# Fitting an antibody to the charged and nonpolar face of a topoisomerase

A surface that mixes charges with exposed hydrocarbon poses an awkward problem: a binder must cover the greasy parts without stranding charged groups away from water. The target here, a Flavobacteriaceae sequence annotated as DNA topoisomerase IV and possibly just one domain, offered such a surface across its strands and loops.

Target sequence: MKWKHVLFSIYTLLFLSCVRGPNRECSQYKNGEFIFKTELNGELQESTFRRFGALEIDDYNGKIDSASVKWINDCEYILKSLNPKSISEKKPLHFKILSTTDSSYTFEYGLLNAENRLIGTAVKLK

Starting antibody Fv: VH: EVQLVESGGGLVKPGGSLKLSCAASGFTVINYAMSWVRQSPEKRLEWVAEVEKYEDDTYYPDTLTGRFTISRDNAKNTLYLEMTSLRSEDTAMYYCASPGRTSRYWGQGTLVTVSA VL: DIVMTQSPSSLAVSVGEKVTMSCRSSQSLAKLSPDFQLLAWFQQKPGQSPKMLIYWADSRASGVPDRFTGSGSGTDFTLTISSVQAEDLAVYYCKQYYDGYTFGGGTKLEIK

HC and LC denote the antibody's heavy and light chains, each numbered sequentially. Every structure and binding effect was computed, and none was measured. Each candidate was built on and compared with the template, the best design up to that point.

## HC Arg101 to Thr and HC Thr102 to Arg

Swapping HC Arg101 to Thr and HC Thr102 to Arg gave a predicted gain. In the third heavy-chain loop, Arg101 had rested on target Ile64, while Thr102 only grazed target Asp59. Now Thr101 hydrogen-bonded to Asp59, and Arg102 lay against target Ile35 and Thr48, forming a salt bridge with Glu46. Moving the arginine along apparently gave its charge a partner. This candidate became the template.

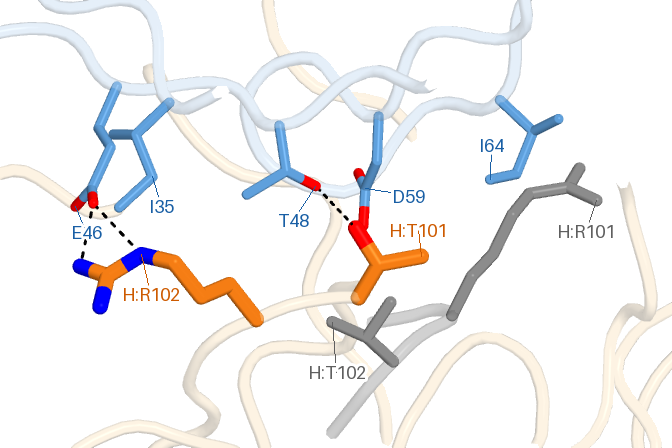
HC Arg101 to Thr and Thr102 to Arg near target Glu46, Thr48 and Asp59, with old side chains gray, new ones orange and target residues blue. Here and below, any dashes link polar atoms that lie close in one sampled model; some don't hold up in repeat predictions, and the text doesn't count them.

## HC Tyr32 to Ser and LC Phe36 to Ile

HC Tyr32 to Ser with LC Phe36 to Ile was predicted to be very harmful, leaving no reliable binding pose. Tyr32 had leaned on target Asn61, and Phe36 had covered a patch including target Arg50, Phe52, Leu55 and Ile57. Smaller side chains probably could not replace these broad rings, though either swap might have been responsible.

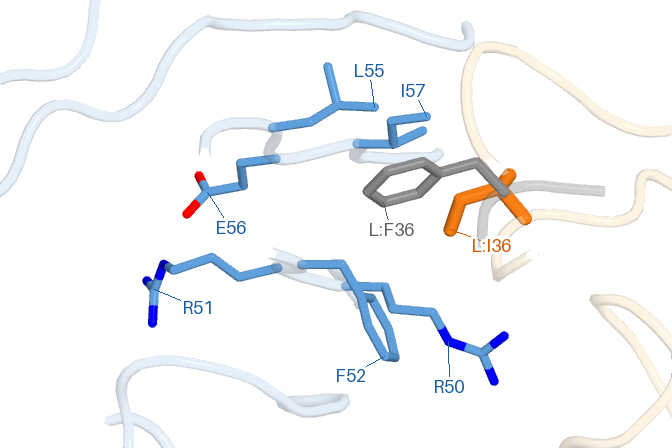
LC Phe36 to Ile beside target Arg50, Phe52, Leu55 and Ile57.

## HC Tyr32 to Asp, HC Arg102 to His and LC Ser33 to Tyr

Combining HC Tyr32 to Asp, HC Arg102 to His and LC Ser33 to Tyr brought a large predicted loss, and the complex could not be modelled with confidence. Histidine, shorter and mostly neutral, was unlikely to keep arginine's bridge to target Glu46. The other swaps removed the ring on target Asn61 and added bulk near target Leu55.

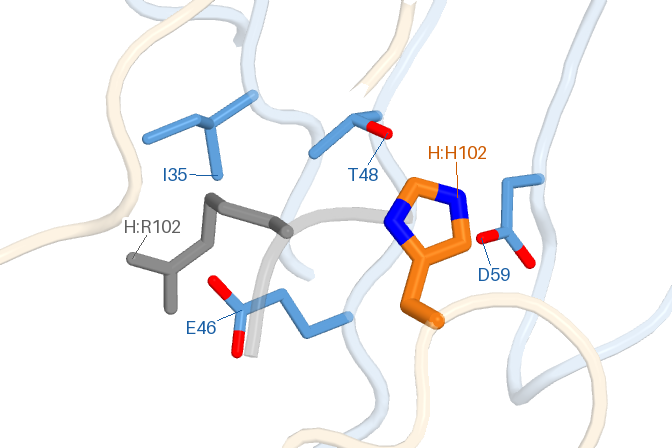
HC Arg102 to His, overlaid near target Ile35, Glu46, Thr48 and Asp59.

## HC Thr101 to Arg, HC Arg102 to Leu and LC Asp35 to Met

HC Thr101 to Arg, HC Arg102 to Leu and LC Asp35 to Met were together predicted to be strongly harmful. No convincing pose emerged. The heavy-chain swaps removed the side chains paired with target Asp59 and Glu46, a plausible cause. LC Asp35 had touched target Phe52 and made a backbone hydrogen bond with Arg50, and its replacement may also have mattered.

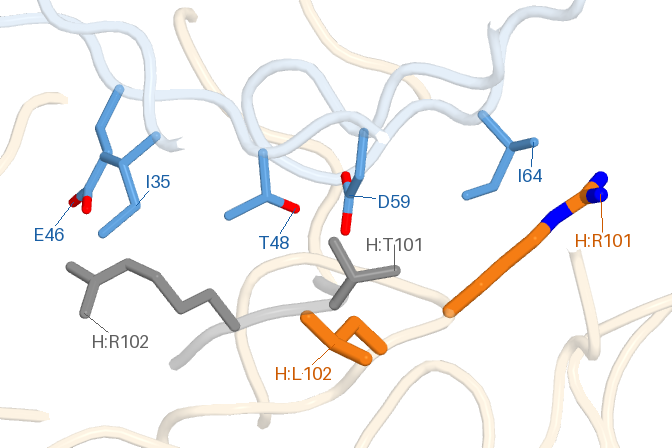
HC Thr101 to Arg and Arg102 to Leu, overlaid near target Glu46, Thr48, Asp59 and Ile64.

## HC Ala33 to Ser, HC Lys53 to Leu and LC Leu32 to Tyr

The candidate with HC Ala33 to Ser, HC Lys53 to Leu and LC Leu32 to Tyr showed a predicted gain. Ser33 kept alanine's main-chain bond to target Asn61 and added another hydrogen bond to that backbone. Leu53 lay against target Tyr60 and Lys63, where lysine had met only Lys63, a like charge.

LC Leu32 had touched just target Leu55. Tyrosine also reached Ser66 and Leu82 and hydrogen-bonded to Asn83, its ring and hydroxyl suiting a nonpolar patch with a polar rim. Although HC Glu52 lost a salt bridge to target Lys63, the combination became the template.

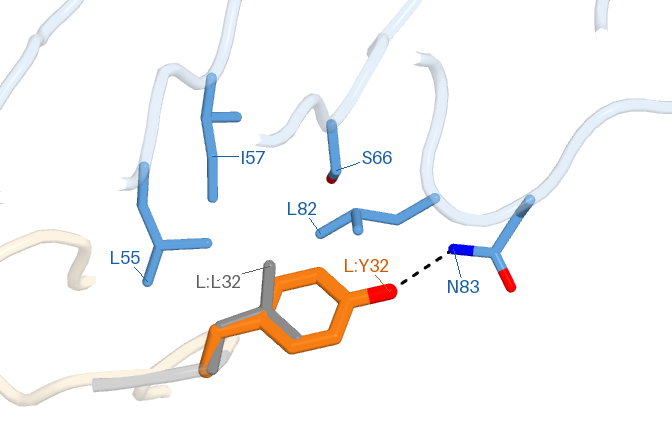
LC Leu32 to Tyr among target Leu55, Ser66, Leu82 and Asn83.

## HC Asn31 to Thr, HC Ser33 to Asn and HC Arg104 to Asn

HC Asn31 to Thr, HC Ser33 to Asn and HC Arg104 to Asn were predicted to be harmless, without real benefit. Position 31 lost a hydrogen bond to target Glu43, and position 104 its bridge to Glu46. Both 31 and 33 kept their backbone bonds to target Asn61, while Asn33 bonded to Gly62 and HC Glu52 regained its bridge to Lys63. The changes seemingly balanced, and the template stayed.

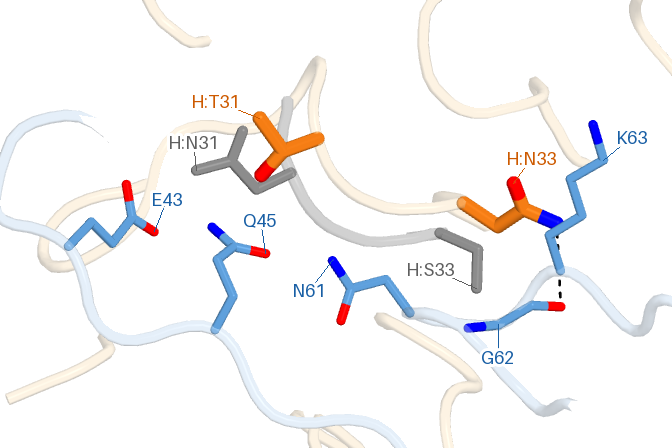
HC Ser33 to Asn and Asn31 to Thr near target Glu43, Asn61, Gly62 and Lys63.

## LC Lys31 to Arg and LC Tyr97 to Arg

A predicted loss followed from LC Lys31 to Arg with LC Tyr97 to Arg. Arg31 gave up lysine's contact with target Ile57. Arg97 stayed on target Ile64 and gained a salt bridge to Asp59 and a hydrogen bond to Gly62, but HC Pro99 and Thr101 lost packing nearby. The new polar bonds perhaps failed to repay the poorer fit.

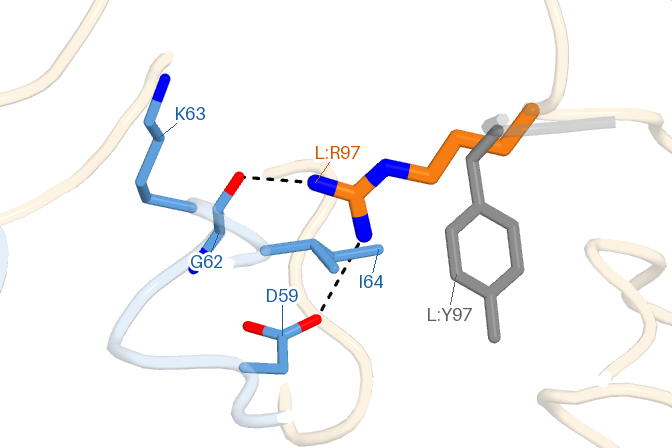
LC Tyr97 to Arg beside target Asp59, Gly62 and Ile64.

## HC Arg102 to His and LC Asp35 to Leu

HC Arg102 to His, paired with LC Asp35 to Leu, was predicted to be severely harmful and gave no dependable pose. In this template Arg102 bridged to target Asp59, which histidine would struggle to match. Leucine also replaced an acid near target Arg50, so favorable charge may have been lost in two places.

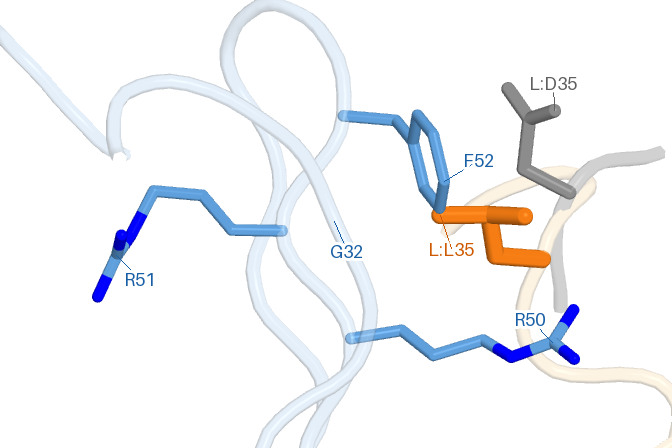
LC Asp35 to Leu, overlaid near target Arg50, Arg51 and Phe52.

## HC Leu53 to Asp and LC Tyr32 to Glu

Changing HC Leu53 to Asp and LC Tyr32 to Glu produced a predicted loss. Asp53 left target Tyr60 and scarcely reached Lys63, despite the opposite charge. Glu32 touched target Ile57 and Ser66 but abandoned Leu55, Leu82 and Asn83. Both positions appeared to need nonpolar surface that carboxylates could not supply.

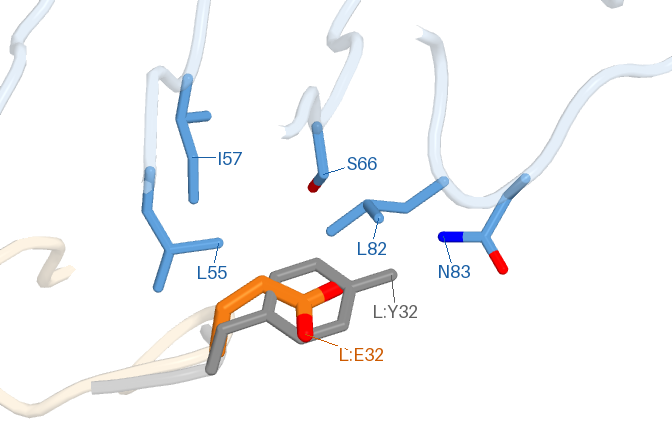
LC Tyr32 to Glu among target Leu55, Ile57, Ser66, Leu82 and Asn83.

## HC Phe27 to Gly and LC Tyr97 to Phe

With HC Phe27 to Gly and LC Tyr97 to Phe, the predicted loss was large and the pose uncertain. The contacts explained little: Phe27 had only brushed target Glu43, and phenylalanine could presumably cover target Ile64 as Tyr97 had. Residue 27 often supports the first heavy-chain loop, so glycine may have loosened it.

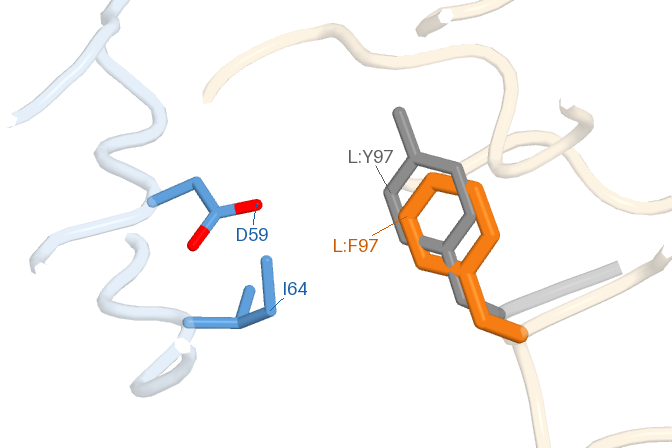
LC Tyr97 to Phe, overlaid near target Asp59 and Ile64.

## LC Leu29 to Val and LC Tyr55 to Ser

LC Leu29 to Val with LC Tyr55 to Ser was predicted to be helpful. Neither new residue touched the target steadily, and the framework tyrosine's contacts with target Glu33 and Thr48 disappeared, as did LC Ser59's bond to Arg50. However, LC Trp56 gained packing on target Phe49, and LC Tyr32 on Ile57. Smaller side chains may have let these rings settle, an indirect and uncertain explanation. Both swaps entered the template.

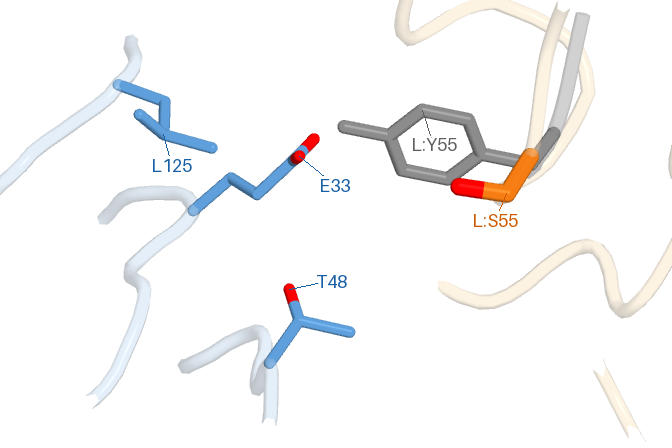
LC Tyr55 to Ser near target Glu33 and Thr48.

## HC Gly26 to Asp and LC Phe36 to Asp

The pair HC Gly26 to Asp and LC Phe36 to Asp carried a heavy predicted loss, with no trustworthy pose. Asp36 would put a charge where the ring had covered target Phe52, Leu55 and Ile57, probably a costly burial. Asp26 would add another acid near target Glu43.

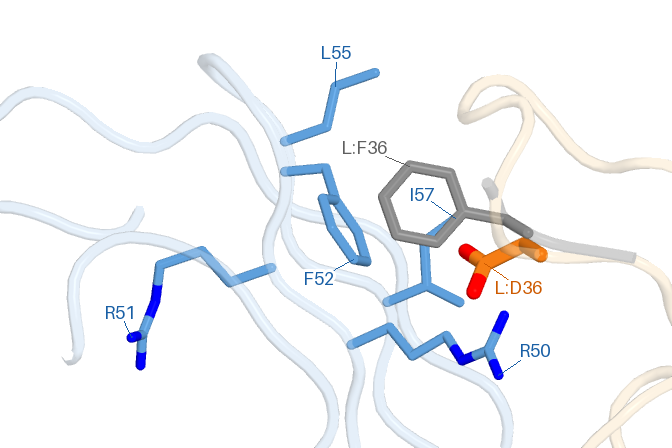
LC Phe36 to Asp, overlaid near target Arg50, Phe52, Leu55 and Ile57.

## HC Gly26 to His and LC Asp58 to Glu

HC Gly26 to His and LC Asp58 to Glu were jointly predicted to be very harmful, and no pose was credible. Asp58 had bridged target Arg50 and Lys126 while sitting close to Glu33, so a longer acid might have upset a tight arrangement. Alternatively, Gly26, which hardly met the target, may have allowed a backbone turn that other residues resist.

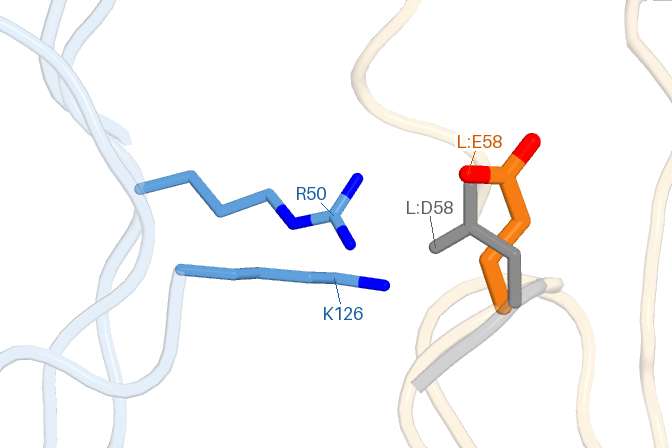
LC Asp58 to Glu, overlaid near target Arg50 and Lys126.

## HC Arg102 to Ser and LC Phe36 to Met

Swapping HC Arg102 to Ser and LC Phe36 to Met caused a large predicted loss. The antibody adopted a different pose. Ser102 kept none of arginine's contacts with target Glu46, Thr48 and Asp59, and Met36 landed on another patch, around target Leu93, Tyr109 and Leu118. Removing both anchors probably released the original site.

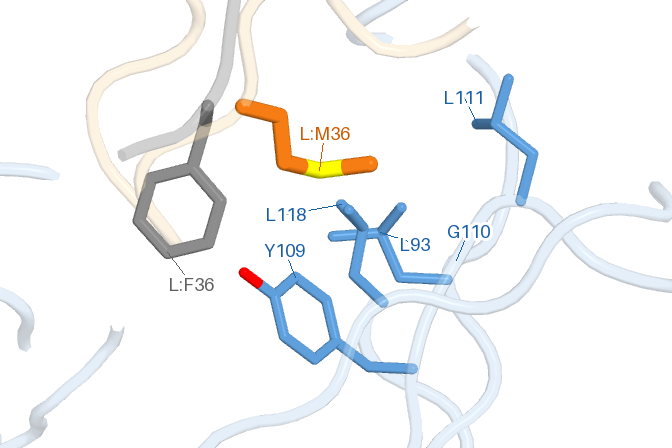
LC Phe36 to Met, overlaid near target Leu93, Tyr109, Gly110 and Leu118.

## HC Glu52 to Arg, HC Glu55 to Lys and LC Tyr32 to Lys

HC Glu52 to Arg, HC Glu55 to Lys and LC Tyr32 to Lys were predicted to be highly harmful, leaving the binding mode unresolved. Glu52 had bridged to target Lys63, and Glu55 lay near target Lys2, so both reversals risked repulsion. Lys32 also removed the ring covering target Leu55, Ile57 and Leu82.

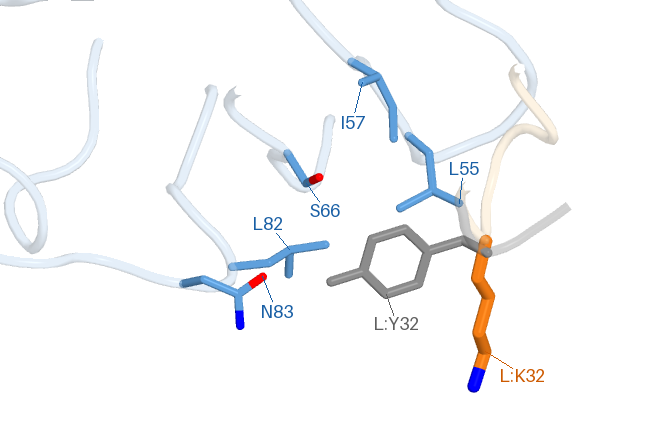
LC Tyr32 to Lys, overlaid near target Leu55, Ile57, Leu82 and Asn83.

## What the target wants

The best design carried HC Ser33, Leu53, Thr101 and Arg102, with LC Val29, Tyr32 and Ser55. Its interface was confidently modelled and its predicted gain over the start was large.

Final sequence: VH: EVQLVESGGGLVKPGGSLKLSCAASGFTVINYSMSWVRQSPEKRLEWVAEVELYEDDTYYPDTLTGRFTISRDNAKNTLYLEMTSLRSEDTAMYYCASPGTRSRYWGQGTLVTVSA VL: DIVMTQSPSSLAVSVGEKVTMSCRSSQSVAKYSPDFQLLAWFQQKPGQSPKMLISWADSRASGVPDRFTGSGSGTDFTLTISSVQAEDLAVYYCKQYYDGYTFGGGTKLEIK

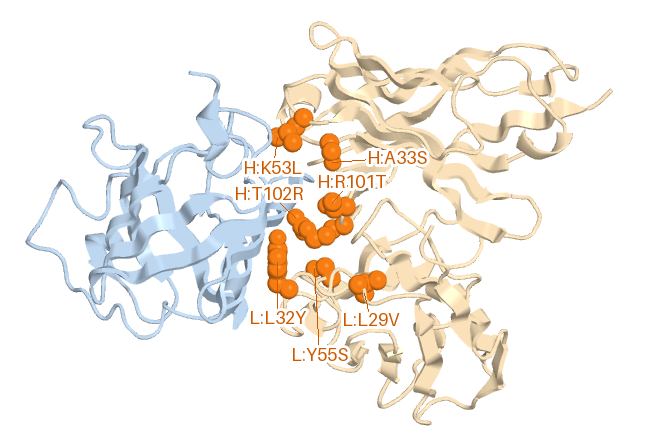
The final complex, with the target pale blue, the antibody pale orange and side chains changed from the start as orange spheres.

Because swaps always came in groups, single-position preferences remained inferences. The predictions favored aromatic rings at LC 32 and 36 over target Phe52, Leu55, Ile57 and Leu82, with LC Trp56 alongside, a small residue at LC 55, and HC Leu53 against target Tyr60.

Around that packing, they favored matched polar groups: HC Thr101 and Arg102 at target Asp59, HC 31 and 33 along the Asn61 backbone, HC Glu52 facing Lys63, and LC Asp58 between Arg50 and Lys126. They argued against putting charge on the nonpolar patch, replacing HC Arg102 or LC Phe36, and disturbing HC Gly26 or Phe27, which may shape their loop.